# A nanobody on an Enterobacter fimbrial protein: what does each mutation do?

## What is the target, and where does the nanobody sit?

The target is a fimbrial protein from the unclassified Enterobacter cloacae complex; the sequence may be one domain of it. Fimbriae are hair-like appendages on the bacterial surface, and many help bacteria attach.

Target sequence: MFSRILALQLLILPHALLAQDVQLNFTSSVFFLNCEINTTSQYQIINLGDWKKESFTTVGSRSPAVPFNISLRCPGNSRLQVYFAGQADPNNGQLLALDDINDKDRGIGVRLMNASGNAYNINDYTPFRSVTSSSDTLSFQASYESTRPMNEIQPGPAVATMMFTMNYE

The site combines strand residues (Q44, I45, A85, G86, V159, M163) with loop residues (including Q9, L11, Y43, D50, Q87, D99, I101, N102, K104, T161 and M162). Much of it is apolar, but D50, D99 and K104 bring charge.

The binder is a nanobody, a single antibody domain that reaches its target mainly through three loops, CDR1, CDR2 and CDR3. Its residues are numbered sequentially along the chain.

Starting nanobody: EVQLVESGGGVVQPGGSLRLSCAASGSTSGDYPMAWYRQAPGKQRELVALITVLGQTYSADSVKGRFTISRVNAKDTVYLQMNSLRPEDTALYYCYMKRYLGGVFTSYWGQGTLVTVSS

Predicted starting complex, target first:
Amino acid sequence: MFSRILALQLLILPHALLAQDVQLNFTSSVFFLNCEINTTSQYQIINLGDWKKESFTTVGSRSPAVPFNISLRCPGNSRLQVYFAGQADPNNGQLLALDDINDKDRGIGVRLMNASGNAYNINDYTPFRSVTSSSDTLSFQASYESTRPMNEIQPGPAVATMMFTMNYE
Amino acid sequence: EVQLVESGGGVVQPGGSLRLSCAASGSTSGDYPMAWYRQAPGKQRELVALITVLGQTYSADSVKGRFTISRVNAKDTVYLQMNSLRPEDTALYYCYMKRYLGGVFTSYWGQGTLVTVSS
């Protein structure tokens, strides 16, 4: 009887060991009082594509938006907001700057948006939204946005880096 | 302080292969995205490949299918396997890391390793 109880506890331990991240993972709260961010959402590559400079006809022109998601596991119903931290674009402080490769202003930053296309500012909070117990998904979009006239834009692949954190009501 | 040291560059004939490595020393290289960039003579530095902590990868179209980036989690080492090399791949290849710590982003570059593809 005691040995079988120990064996059953060992078979359950993969879940308990993943819940041990509760004690060591600062992106998830101990005992799951807050939502846990799924591992696949903690680090993402969002490919915004390559676009010709002619696609950016006026300052503020955007490339087509590319969706990205943050997948959550929530222990209960909560209200939360997201903070997107990053280097602000030197020409438009609302945009995420490209990584400073080649020490040149390419005339483009990254625009963050909700799933409906409403803009967010870098280094600011999204509005609070409700999330439900069990699994939930926060949906966003990103695009390039020009900060310079078309003739001053250097198109091509670019990298930008940001971090996000959750804030609970 | 993070330091990035590249190795594995050299001279190779077209169609040949090389494997570059980047060893990261210092506290937390494995927790952040790492990348390879290259700079050919007279050209701007360009992204070649990028890898996340979880092993998700991106490769530029010019090298897709020929170059493979990989990472060894416990050793803070990133590799670039370069196959089917072409003369236009001749460049100085740099390892790159962008780190977020204490609310600050910091970029780290290696010194570069030269790859020459010539017959």

In the starting model, CDR2 covers target Y43 and I45, while CDR3 reaches D99, A85 and the methionines M162 and M163. Framework residues Y37, R45 and W109 pack against I101. All structures and effects described here come from computation; none were measured. Each round changes the template, meaning the best design so far.

## Q56Y/K98R

What happens when Q56 in CDR2 becomes tyrosine and K98 in CDR3 becomes arginine?

The predicted effect is negative, so the template stays as it was. K98 forms a salt bridge with target D99 and also packs against T161, whereas Q56 makes only marginal contact around Y43 and I45. The model gives no reliable placement for the mutant, so its new contacts can't be read. Arginine keeps the positive charge, so charge alone doesn't explain the drop, and the round can't say which mutation is responsible.

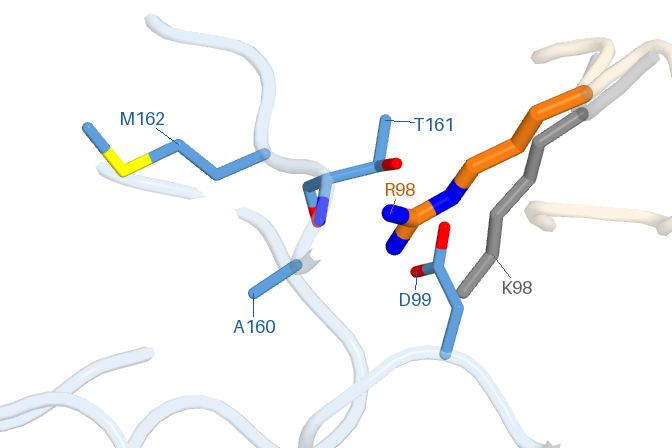
K98R near target residues D99, T161 and M162, with the old side chain in gray, the new one in orange, the target in blue, and the variant laid onto the earlier design's pose. These views use one predicted model apiece and draw its polar contacts as dashes; some don't hold up in repeat predictions, and the text doesn't count them.

## F105Y

Can F105, in CDR3, take on a hydroxyl group by becoming tyrosine?

This mutation alone has a negative predicted effect, and F105 is kept. The phenylalanine packs against target A85, G86, M162 and M163, a largely apolar surface. Tyrosine is nearly the same shape but more polar, and a likely reason for the loss is that its hydroxyl is poorly suited to those surroundings. The mutant's own placement is too uncertain to confirm this.

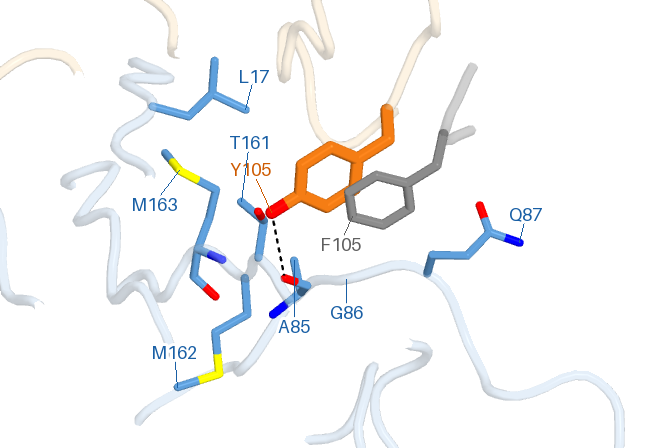
F105Y beside target residues A85, G86, M162 and M163.

## Y58R

What if Y58, at the end of CDR2, becomes arginine?

Again the predicted effect is negative, and the template keeps its tyrosine. Y58 packs against target I45, an apolar side chain. Arginine is long and positively charged, so it probably makes a poorer neighbor for isoleucine. No trustworthy pose comes out for the mutant, which leaves that as an inference.

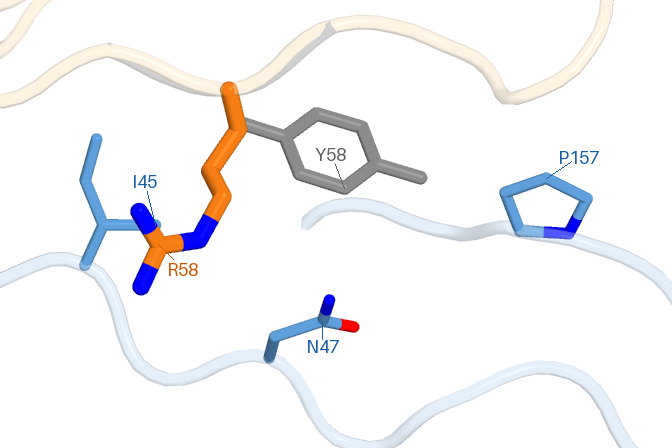
Y58R near target residues I45, N47 and P157, with the variant laid onto the earlier design's pose.

## L54F/Y100T

Can CDR2 gain an aromatic ring at L54 while CDR3 gives one up at Y100?

Together the two mutations are predicted to have a negative effect, and neither is carried forward. In the template, L54 packs against target T39 and Y43, and Y100 against A85 and M163. Threonine is much smaller than tyrosine, so lost packing at position 100 may contribute. The mutations were made together, however, and the pose is unclear, so the blame can't be divided.

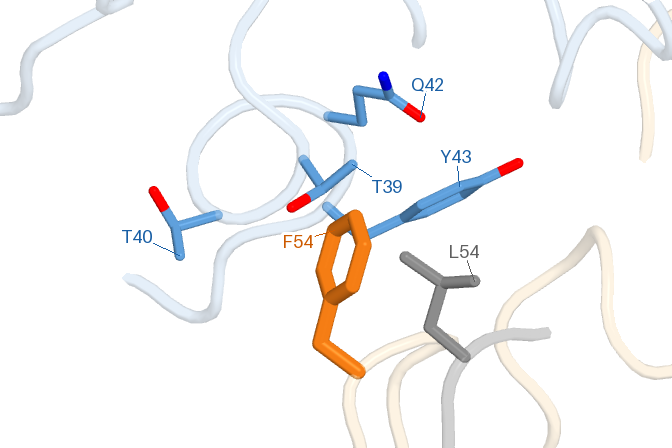
L54F near target residues T39, T40, Q42 and Y43.

## P33I/L54D

What if P33 in CDR1 becomes isoleucine while L54 in CDR2 becomes aspartate?

Here the predicted effect is positive, and both mutations enter the template. P33 has no steady contact with the target, while I33 packs against L11, plausibly a favorable pairing of two apolar side chains. D54 still packs against Y43 but no longer against T39. The modelled pose also shifts, and the binder's D31 gains a hydrogen bond to Y43. How much each mutation contributes remains unknown.

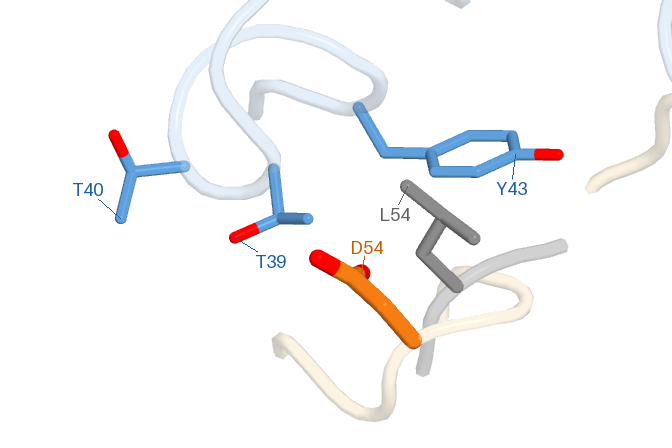
L54D near target residues T39, T40 and Y43.

## Y32N

Does it matter if Y32, in CDR1, becomes asparagine?

The predicted effect is neutral, so the template is left unchanged. Neither the tyrosine nor the asparagine holds a steady contact with the target, which fits the small response. The pose does move, and the binder's Q44 loses its packing against target N102, but the overall prediction hardly changes.

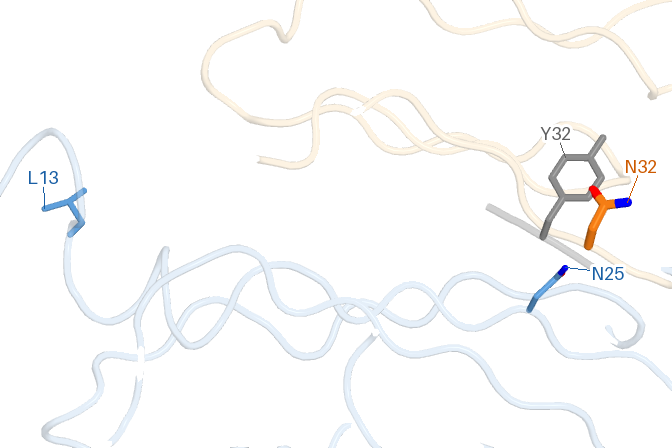
Y32N near target residues L13 and N25.

## K98N

Can K98 in CDR3 do without its charge and become asparagine?

The predicted effect is strongly negative, and lysine stays. In the current template, K98 has a salt bridge with target D99, a hydrogen bond to Q87 and packing against T161. Asparagine is polar but shorter and uncharged, so it can't form that salt bridge. This is the likeliest reason for the fall, and since nothing else was changed, the loss belongs to this position.

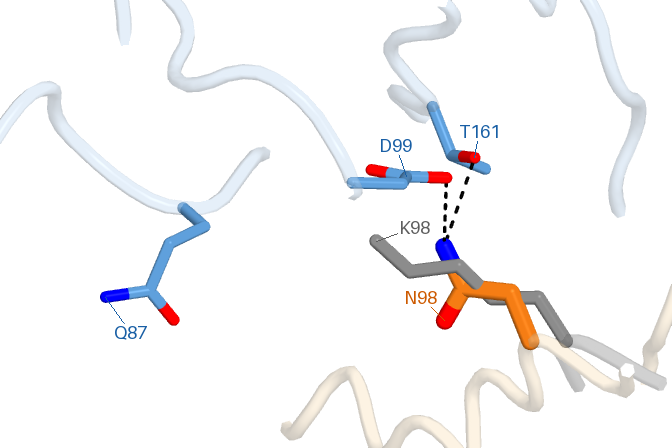
K98N beside target residues Q87, D99 and T161.

## D31N/T57L/K98H

What follows from changing D31 in CDR1 to asparagine, T57 in CDR2 to leucine and K98 in CDR3 to histidine?

This combination has a strongly negative predicted effect, and the template keeps all three original residues. D31 bonds to target Y43 and packs against L13 and M163; T57 only brushes I45; K98 holds D99, Q87 and T161. Histidine is usually mostly neutral, so a weakened charge pairing with D99 is a reasonable suspect. The mutant has no dependable pose, and the round doesn't separate the three.

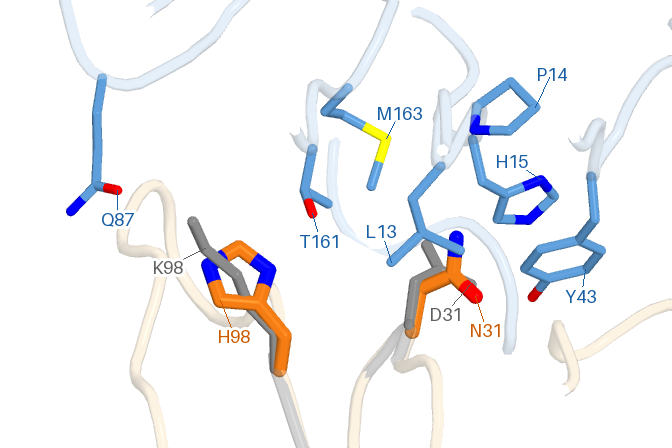
K98H and D31N near target residues Y43, Q87, T161 and M163, with the variant laid onto the earlier design's pose.

## D31N/Y32N/Y58A

How does the nanobody respond when D31 and Y32 in CDR1 both become asparagine and Y58 in CDR2 becomes alanine?

The response is a positive predicted effect, and all three mutations join the template. N31 keeps the hydrogen bond to target Y43 and the packing against M163, though contact with L13 goes. N32 still touches nothing steadily. A58 retains contact with I45 but gives up L8. With the shifted pose, L50 gains packing against V159 while F105 loses A85. Alanine, small and apolar, is at least compatible with I45, but the gain belongs to the set.

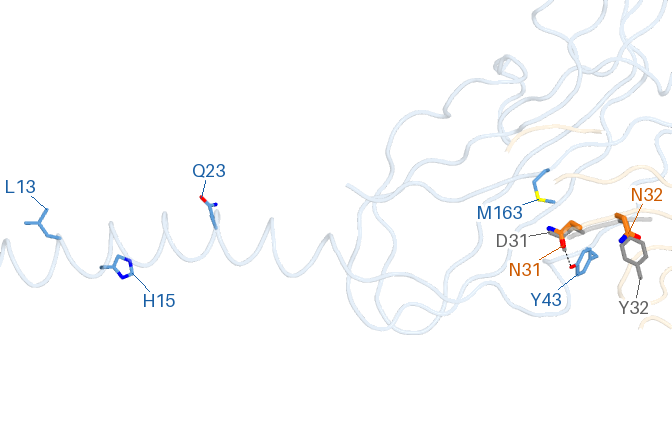
D31N and Y32N near target residues L13, Y43 and M163.

## T28I

Can T28, at the start of CDR1, matter if it becomes isoleucine?

It can: the predicted effect is positive, and I28 is carried forward. Yet neither threonine nor isoleucine has a steady contact with the target. The pose shifts, but the contacts don't explain the improvement.

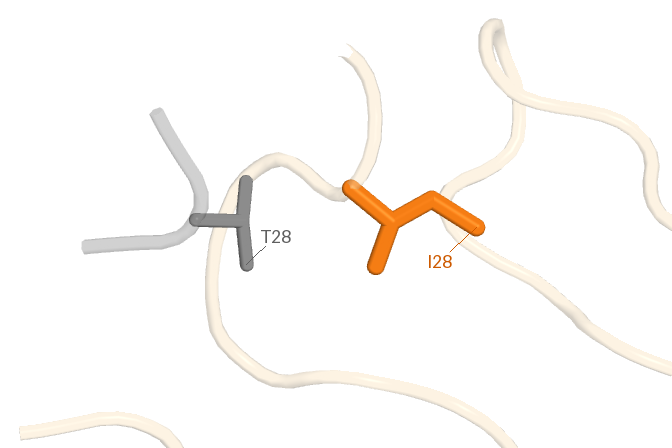
T28I, with the old binder laid onto the new pose and no target residue close enough to be drawn.

## K98L/Y100W

What if two CDR3 neighbors change, K98 to leucine and Y100 to tryptophan?

The predicted effect is strongly negative, and the template is retained. L98 still packs against target T161 but loses D99 and Q87, as expected when a charged side chain becomes apolar. W100 keeps Y100's contacts with A85 and M163. In the shifted pose, L50 and A58 both lose I45. The broken salt bridge is a likely contributor, though tryptophan's share is unresolved.

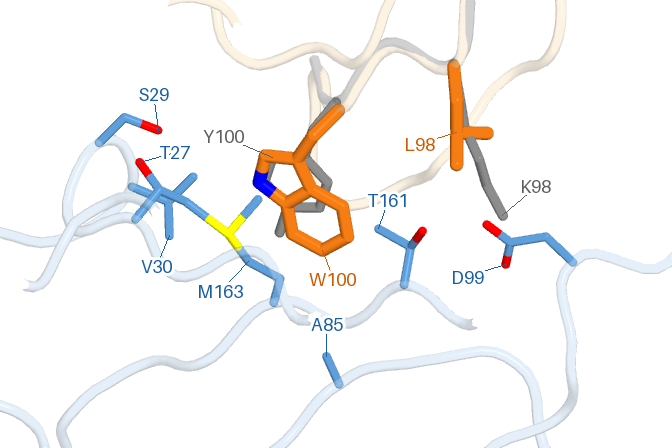
K98L and Y100W near target residues A85, D99, T161 and M163, with the old binder laid onto the new pose.

## Q56M/K98L

How does leucine at K98 fare when Q56 in CDR2 becomes methionine instead?

This pair also has a strongly negative predicted effect, and neither mutation is kept. By now the side chain of Q56 has a hydrogen bond to the backbone of target Y43 and packs against I45. Methionine can't replace that bond in kind, and leucine can't replace the lysine's salt bridge with D99. Either loss could matter, but the mutant's pose is too uncertain to weigh them.

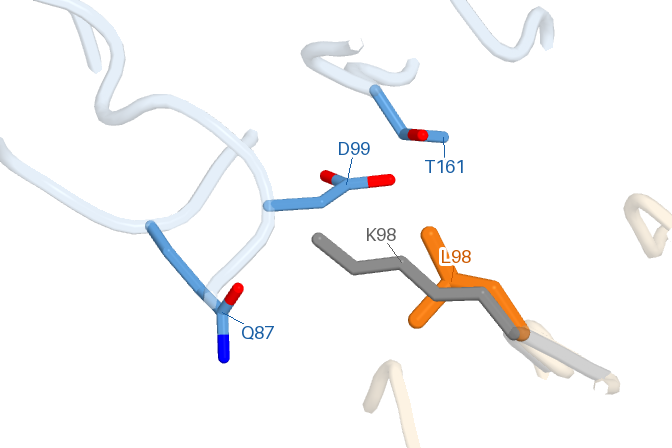
K98L near target residues Q87, D99 and T161, with the variant laid onto the earlier design's pose.

## L50F

Is there room for L50, in CDR2, to become phenylalanine?

The prediction says not: the effect is strongly negative, and leucine stays. L50 packs against target L11, I45 and V159; F50 keeps the last two but loses L11. The pose shifts, and contacts elsewhere go too: Q44 with K104, A58 with I45, and Y96 with I101. The larger, rigid ring probably fits this crowded apolar spot less well.

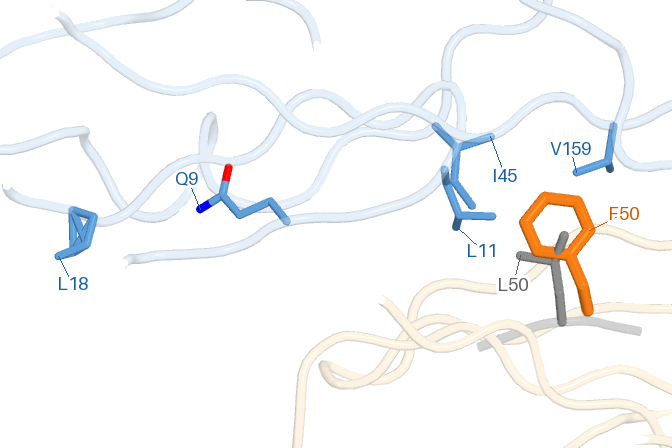
L50F near target residues Q9, L11, I45 and V159.

## N31Y/I33T/D54T

What if CDR1 takes tyrosine at N31 and threonine at I33, while D54 in CDR2 also becomes threonine?

The predicted effect is strongly negative, and the template stands. Some contacts look sound: Y31 packs against target M163, T33 bonds to Q9, and T54 still packs against Y43. Meanwhile K98 loses its hydrogen bond to Q87 as the pose shifts. That may contribute, but the contacts don't fully account for so large a drop or single out a mutation.

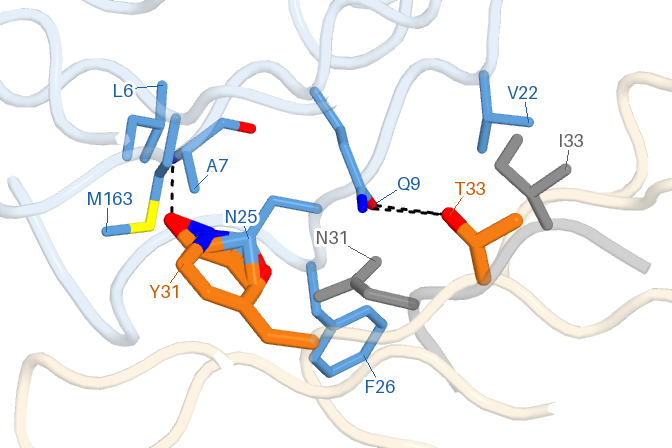
N31Y and I33T near target residues Q9, N25, F26 and M163.

## N31I/N32I/D54L

Can CDR1 become more apolar, with isoleucine at both N31 and N32, while D54 returns to leucine?

Once more the predicted effect is strongly negative, and none of the three is adopted. I32 gains packing against target I5 and M163, and L54 reaches T39 as well as Y43. But the pose shifts: Q44 loses K104, R45 loses I101, and L50 loses V159. Those losses may outweigh the new apolar contacts, though the round can't assign them to one mutation.

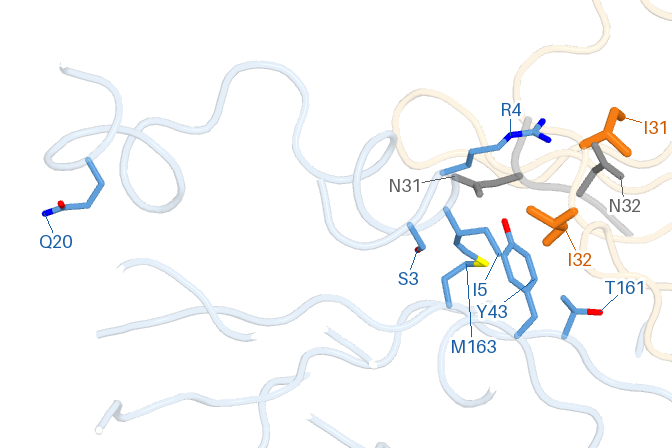
N31I and N32I near target residues I5, Y43, T161 and M163.

## Which design comes out best?

The best design is the template formed when T28I joined P33I/L54D and D31N/Y32N/Y58A. Its predicted effect relative to the starting nanobody is strongly positive, with moderate confidence in the modelled interface.

Final nanobody: EVQLVESGGGVVQPGGSLRLSCAASGSISGNNIMAWYRQAPGKQRELVALITVDGQTASADSVKGRFTISRVNAKDTVYLQMNSLRPEDTALYYCYMKRYLGGVFTSYWGQGTLVTVSS

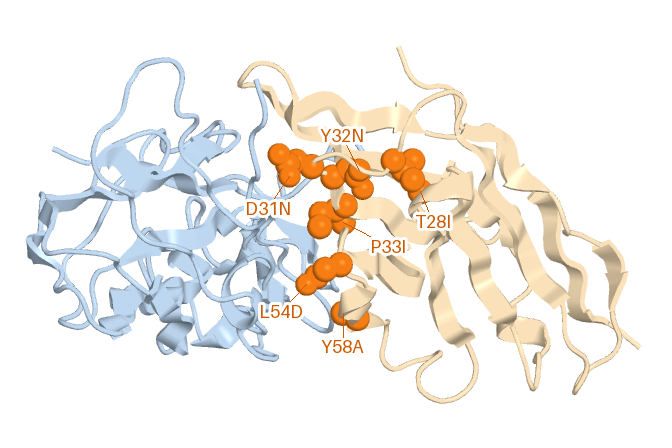
The whole final complex, with the target in pale blue, the binder in pale orange, and the side chains that differ from the start as orange spheres.

## What does this target want from a binder?

The predictions favor lysine at position 98, facing target D99, Q87 and T161. Asparagine alone is strongly unfavorable there, and the arginine, histidine and leucine versions also fail, though always alongside other mutations.

They favor apolar side chains against the apolar patches: leucine at 50 over bulkier phenylalanine, and phenylalanine at 105 over tyrosine. Near I45, position 58 accepts alanine within a successful set, while arginine alone does poorly. Y100 is best kept, since threonine and tryptophan appear only in losing pairs.

Around Y43, asparagine at 31 and aspartate at 54 belong to the best design, but their separate value is unproven. The same holds for isoleucine at 33, which contacts Q9 in the final model. Isoleucine at 28 helps by itself, for reasons the contacts don't show.

The broader advice is to keep the charge pairing with D99, match apolar surface with side chains that fit, and avoid assuming that an added contact improves predicted binding: several losing variants gain contacts too.